Tuning a nanobody against an MmcQ/YjbR family protein

The starting design is a 114-residue nanobody that sits against a mostly helical face of its target, an MmcQ/YjbR family DNA-binding protein from Alphaproteobacteria. Every structure and binding effect here is computed, and none is measured.

Target sequence: MTRDEFRTLALSFAGTTQAPHFDRTAFKAKRIFATLAADGRSANLLLTPEEQEFFSAVNPAGFRRLANKWGDQGWTCATLADVDAGLMRDVLAKAWHLASPSKPVRPRRK

Starting nanobody: DVQLQESGGGLVQAGGSLRLSCAASGSISSPSYMGWWRQAPGKEREFVARIMSSGSTYLADSVKGRFTISIDSAENTLALQMNRLKPEDTAVYYCFAFRGNRYWGQGTQVTVSS

Backbone model:
């Protein structure tokens, strides 16, 4: 999917706003759940470690963990060209849900 | 509310073939992924294959060229055709679907004897 498609999709989730975040664009509900890279080729997504492992396994071209402390906590890099809109909608819904809990999220330890 | 049920597992000799099927009960409209994971005794669950709503497929390197994933449009079921089976393919095979949540079947045993 394209940068503009990603931006439109991310903003479609209830209560989501966008703002600059360092050199990226952040998408925030109660907290930031996605950031879009300046070059528009990738986005970082707030996922659980379990979701990160799942999506990285089922689509390694589209998803990989960040190589830093945020990646250790589940933040996952999506390559926009390798993720279609239907898939991205479902993954972003997971990220948005983590950022807008109506119920407690799972404890950080397994 | 979605339930997945696998069928087609069993015992087969090395070099043989099996076809697994997965039927969904309940309502899943246009899942982003459907596919298969497997778990061998004493090992962690591993990815096998998935198909997207677009029809795009992806298979693990360990099964590429031997396994084929498809949707049977006549039965509206997910299928895994397993050819040239090896003892290393012995595992419980789990159907999965992803649409908002991850849904898993109960598993079907595949045993490949040498």
């Amino acid at each position: 999917m394209t940068r503009d498609e990603f931006r439109t999709l991310a903003l479609s989730f209830a209560g989501t706003t966008q703002a600059p975040h360092f050199d990226r664009t952040a998408f925030k509900a109660k907290r930031i759940f996605a950031t879009l890279a300046a070059d528009g080729r990738s986005a970082n997504l707030l996922l659980t470690p379990e979701e990160q492992e799942f999506f990285s396994a089922v689509n390694p071209a589209g998803f990989r963990r960040l190589a830093n402390k945020w990646g250790d906590q589940g933040w996952t890099c999506a390559t926009l060209a390798d993720v279609d809109a239907g898939l991205m909608r479902d993954v972003l819904a997971k990220a948005w849900h983590l950022a807008s809990p109506s119920k407690p999220v799972r404890p950080r330890r397994k | 509310d979605v339930q997945l049920q696998e069928s087609g597992g069993g015992l087969v000799q090395a070099g043989g073939s099996l076809r697994l099927s997965c039927a969904a009960s309940g309502s899943i409209s246009s899942p982003s992924y459907m596919g298969w994971w497997r778990q061998a005794p004493g090992k962690e669950r591993e990815f096998v294959a998935r198909i997207m709503s677009s029809g795009s497929t992806y298979l693990a390197d360990s099964v590429k060229g031997r396994f084929t994933i498809s949707i049977d449009s006549a039965e509206n079921t997910l299928a895994l055709q397993m050819n040239r089976l090896k003892p290393e393919d012995t595992a419980v095979y789990y159907c999965f679907a992803f649409r908002g949540n991850r849904y898993w079947g109960q598993g079907t045993q595949v045993t490949v004897s040498s």

Numbering runs sequentially along each chain, not by an antibody scheme. The nanobody covers a hydrophobic patch of target F54, F55, A57, V58 and L87 with Y33 in CDR1, R50 and Y58 in CDR2, F96, F98 and R102 in CDR3, and framework residues W37, F47 and W104. Binder S32 and R99 make polar contacts with target D90, while binder G100 and N101 hydrogen-bond to target K94. All mutations are in the nanobody, and each step is built on and compared with the current lead, the best design so far.

Problem: What's the predicted binding verdict on R102→I?

Solution: Favorable, with stronger binding expected. Both side chains at this CDR3 position rest against target F54, but uncharged isoleucine probably suits the hydrophobic surface better. This variant becomes the current lead.

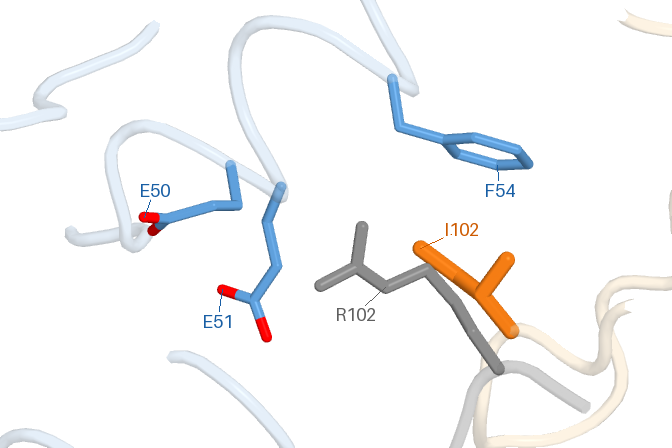
R102→I is shown with target E50, E51 and F54, with the old side chain gray, the new one orange and target residues blue. The close-ups each come from a single predicted structure, whose polar contacts are dashed; a bond that most other predictions lack is treated as absent in the text.

Problem: Are Y33→E and F98→P together a help, a hindrance or neither?

Solution: Neither, by prediction. In CDR1, Y33 lies against target V58 and L87 and hydrogen-bonds to N59, whereas E33 forms a salt bridge with target K94. In CDR3, proline gives up F98's contacts with target F54, F55, L87 and D90. The nanobody sits differently, so the tie says little about whether the original arrangement can spare these rings. Neither mutation is kept.

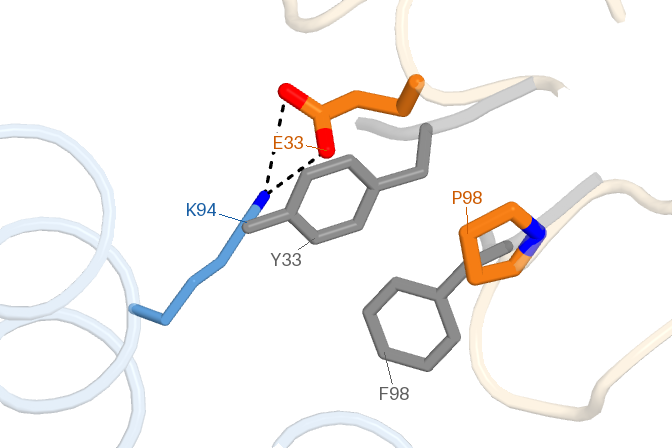
Y33→E and F98→P are shown with target K94, with the old binder laid onto the new pose.

Problem: Would you expect S32→D with N101→M to loosen the nanobody's hold?

Solution: No, the modelled hold is about the same. S32 in CDR1 only grazes target L87 and D90 in the current lead, and aspartate puts a like charge beside D90. In CDR3, methionine trades a hydrogen bond to target K94 for a faint touch. Both changes look unhelpful, so the contacts don't explain the tie. The lead stands.

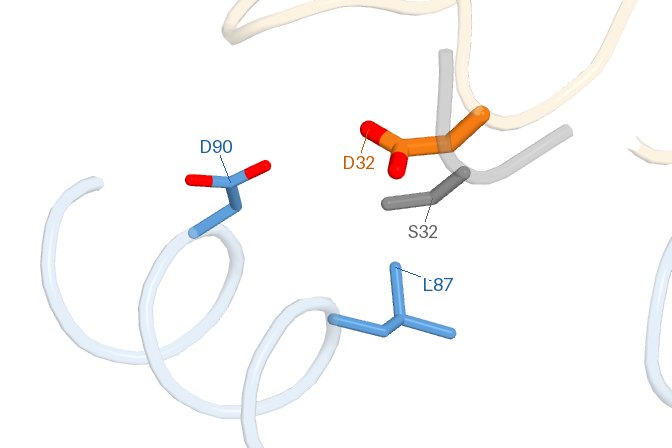
S32→D is shown with target L87 and D90.

Problem: What's the binding verdict on Y58→D with F96→L?

Solution: Strongly unfavorable, with much weaker predicted binding. Binder Y58 in CDR2 normally meets target P60, and F96 in CDR3 meets target F54 and V58. The variant cannot be placed reliably on the target. Removing aromatic rings from a nonpolar surface is a plausible cause, but neither mutation can be blamed alone. Both are dropped.

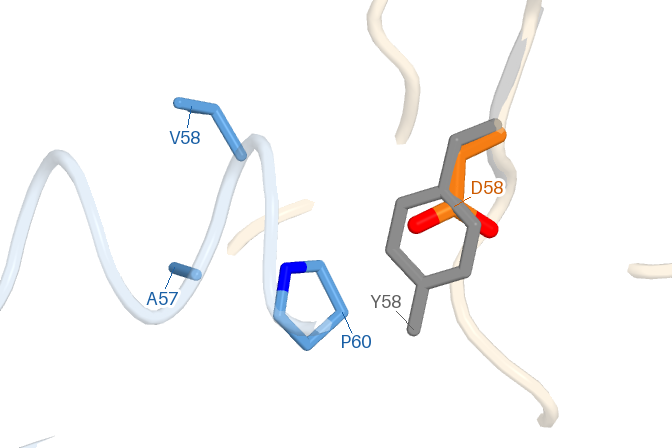
Y58→D is shown with target A57, V58 and P60, with the variant laid onto the earlier design's pose.

Problem: Is Y33→R a help, a hindrance or neither for binding?

Solution: A large predicted hindrance. Tyrosine covers target V58 and L87 and hydrogen-bonds to N59, while the arginine variant finds no dependable binding position. A flexible, charged side chain probably substitutes poorly for a ring on this patch. Y33 stays.

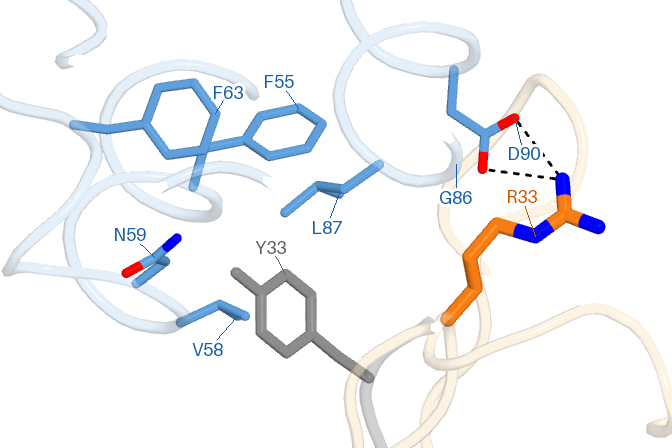
Y33→R is shown with target F55, V58, N59, F63, G86, L87 and D90.

Problem: Would you expect G100→D to loosen the hold?

Solution: No, the computed hold is essentially unchanged. The backbone of this CDR3 glycine hydrogen-bonds to target D90 and K94, whereas aspartate merely brushes K94. Those bonds may therefore contribute little. The mutation is not carried forward.

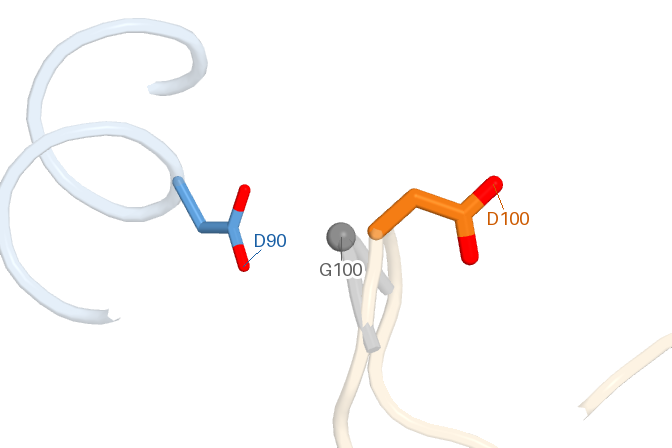
G100→D is shown with target D90.

Problem: What's the verdict on I28→T with S54→D?

Solution: Favorable, with stronger predicted binding. Neither binder position, 28 in CDR1 or 54 in CDR2, keeps a lasting contact with the target before or after. The contacts don't explain the gain, and neither mutation can claim it alone. Both enter the current lead.

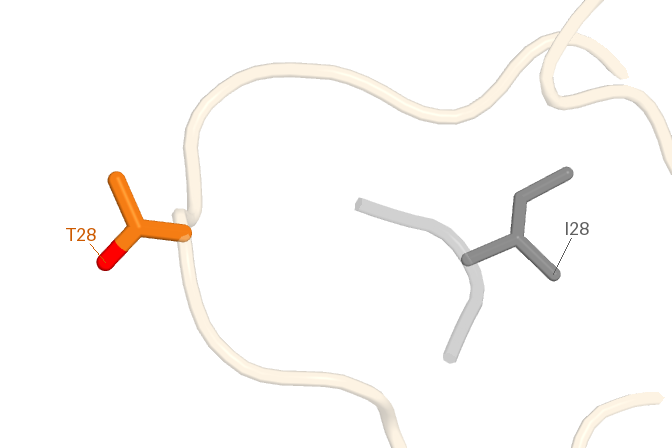
I28→T is shown with the old binder laid onto the new pose and no target residue close enough to draw.

Problem: Does Y33→I help binding, hinder it or do neither?

Solution: It hinders predicted binding. Isoleucine touches target F55 and L87 but lacks tyrosine's contact with V58 and its hydrogen bond to N59. A new contact between binder M52 and target L87 does not make up the difference. Hydrophobicity alone seems insufficient here, and tyrosine's reach and hydroxyl may both matter. Y33 stays.

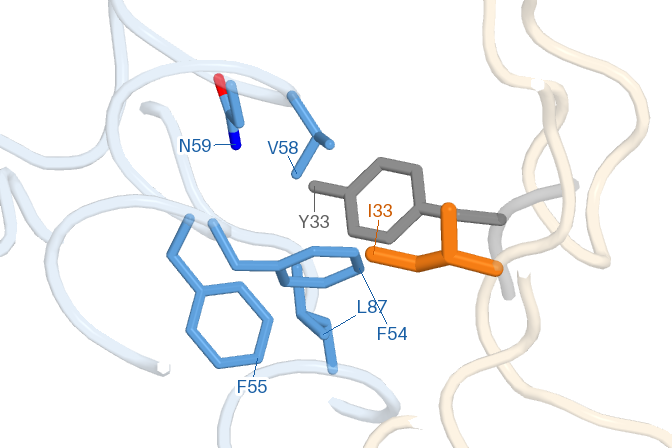
Y33→I is shown with target F54, F55, V58, N59 and L87.

Problem: Would you expect F96→Y to loosen the nanobody's grip?

Solution: Yes, the modelled grip loosens. Either ring lies against target F54 and V58, and the variant even gains a salt bridge from binder R45 to target E50. The contacts don't account for the loss, though burying a hydroxyl among nonpolar groups may be costly. F96 stays.

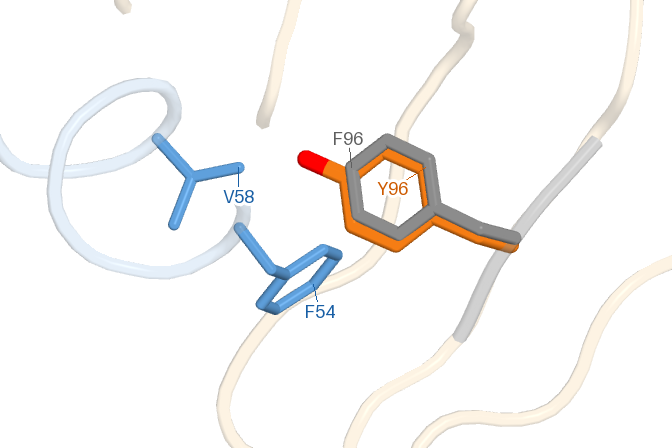
F96→Y is shown with target F54 and V58.

Problem: What's the binding verdict on S32→H?

Solution: Favorable, with stronger computed binding. Serine only skims target D90, while histidine settles against G86, L87 and D90 and hydrogen-bonds to D90. Binder F98 also gains target V91, and binder I102 gains target F55. The larger polar ring probably fills space that serine leaves open while giving the acid a partner. H32 joins the current lead.

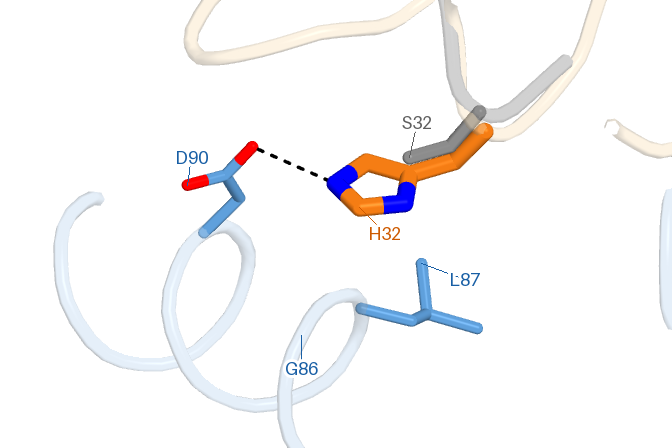
S32→H is shown with target G86, L87 and D90.

Problem: Is M34→I a help, a hindrance or neither?

Solution: Neither, really, in the prediction. This CDR1 position makes no persistent target contact with either side chain, which fits a neutral exchange of hydrophobic residues. The lead keeps M34.

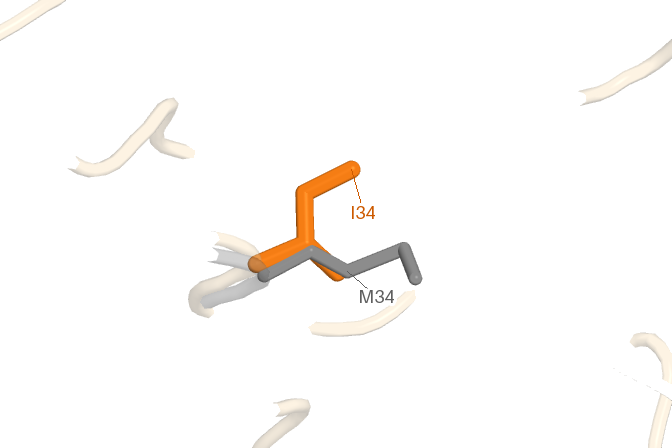
M34→I is shown with no target residue near enough to draw.

Problem: Would you expect Y58→F to loosen the hold?

Solution: No, the predicted hold is much the same. Both rings rest on target P60, suggesting that the hydroxyl is dispensable. Binder I102 loses its contact with target F55 at no evident cost. The lead keeps Y58.

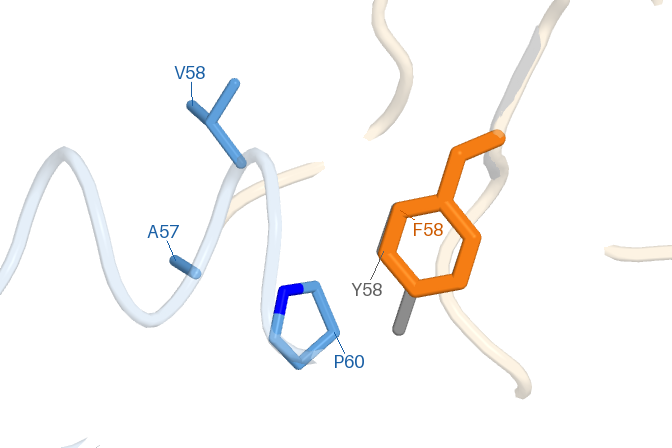
Y58→F is shown with target A57, V58 and P60.

Problem: What's the verdict on R50→I?

Solution: Strongly unfavorable, with far weaker binding expected. This CDR2 arginine lies against target V58 and hydrogen-bonds to its backbone. Isoleucine still touches V58, but its side chain cannot make that bond. The nanobody shifts, and binder Y33 loses its hydrogen bond to target N59, F98 its contact with target V91, and R99 its salt bridge with target D90. R50 appears to keep the wider interface aligned, and it stays.

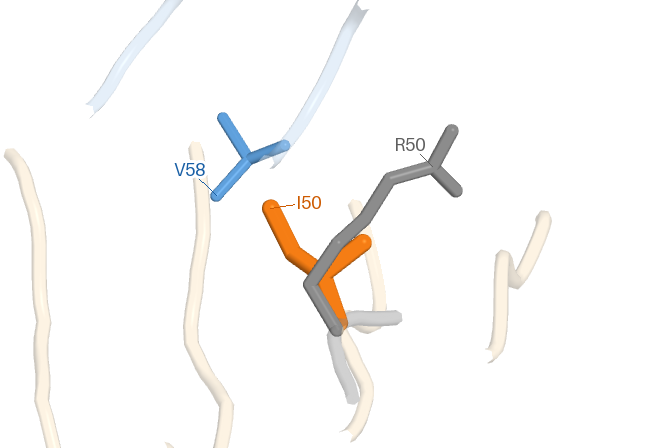
R50→I is shown with target V58.

Problem: Are F98→Y and I102→M together a help, a hindrance or neither?

Solution: A predicted hindrance. In CDR3, Y98 still reaches target F54, F55 and L87 but loses D90 and V91, while M102 keeps target F54 and loses F55. Binder H32 no longer nestles against target D90, and N101 loses its hydrogen bond to target K94. The pair seems to disturb a close fit, though their separate effects are unknown. Both are dropped.

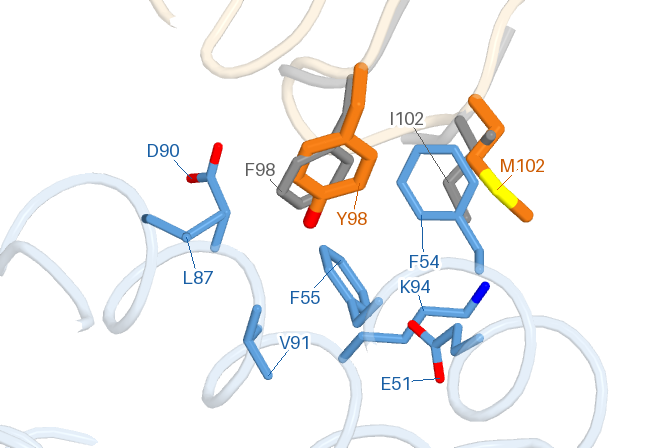
F98→Y and I102→M are shown with target E51, F54, F55, L87, D90, V91 and K94.

Problem: Would you expect F96→V with F98→E to loosen the hold?

Solution: Yes, the computed hold loosens. V96 keeps target F54 but misses V58, and E98 keeps target F54 and F55 but loses L87, D90 and V91. Binder Y33 gains target F54, yet binder W104 loses it, I102 loses target F55, and G100 loses its backbone bond to target D90. Replacing the rings with a smaller side chain and a charged one probably leaves the hydrophobic patch poorly covered. Neither is kept.

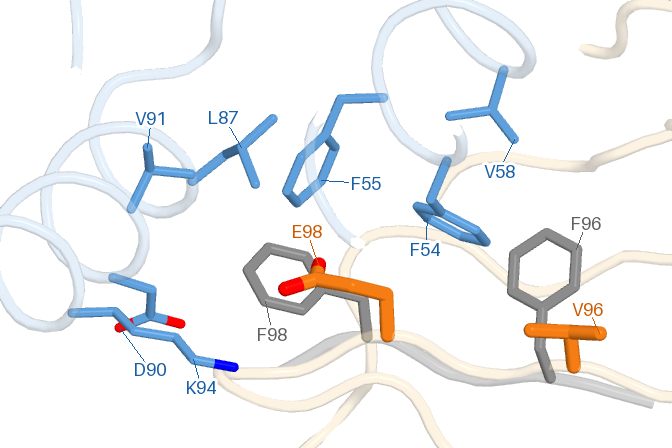
F96→V and F98→E are shown with target F54, F55, V58, L87, D90, V91 and K94.

Problem: What's the binding verdict on R99→Y with G100→R?

Solution: Indifferent, with no real change predicted. In CDR3, tyrosine reduces R99's salt bridge with target D90 to a glancing contact. R100 keeps glycine's backbone bond to target D90, leans against that residue and adds a backbone bond to target K94. Binder I102 loses target F55. Gains and losses may cancel, and the lead stands.

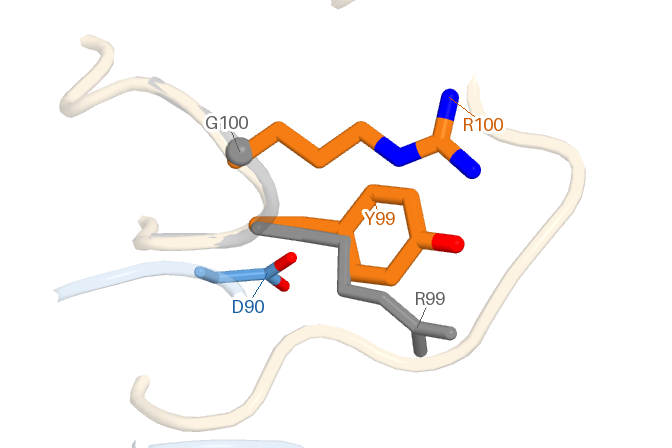
R99→Y and G100→R are shown with target D90.

The best design overall carries I28→T, S32→H, S54→D and R102→I. It is predicted to bind far better than the starting nanobody, and its interface is modelled with confidence.

Final nanobody: DVQLQESGGGLVQAGGSLRLSCAASGSTSSPHYMGWWRQAPGKEREFVARIMSDGSTYLADSVKGRFTISIDSAENTLALQMNRLKPEDTAVYYCFAFRGNIYWGQGTQVTVSS

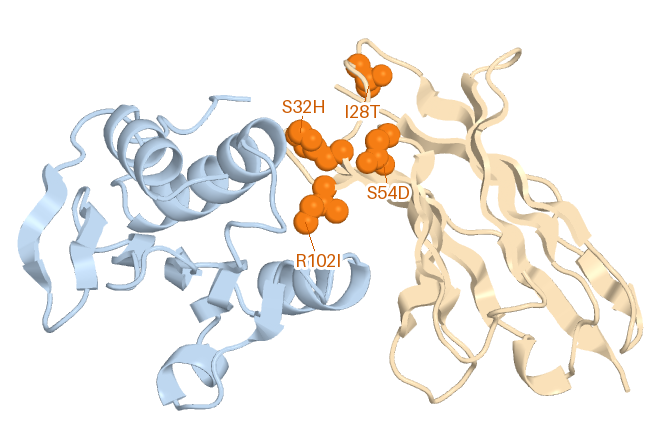
The whole final complex is shown with the target pale blue, the binder pale orange and the side chains that differ from the start as orange spheres.

For this target, the predictions favor nonpolar cover over its F54, F55, A57, V58, L87 and V91. Binder F96, F98 and I102 supply it, supported by framework W37, F47 and W104, which go untested. Around that core, they favor side chains that combine close contact with a hydrogen bond: arginine at 50 for the backbone of target V58, tyrosine at 33 for target N59, and histidine at 32 for target D90. At binder position 58, either tyrosine or phenylalanine serves against target P60. Binder positions 99 to 101 tolerate the changes tried, and T28 with D54 is favored for reasons the contacts don't reveal.

The predictions argue against giving up R50's hydrogen bond, replacing Y33 with arginine or isoleucine, and adding a hydroxyl to F96. On the less direct evidence of paired mutations, they also caution against smaller or more polar replacements for the binder's rings at 58, 96 and 98.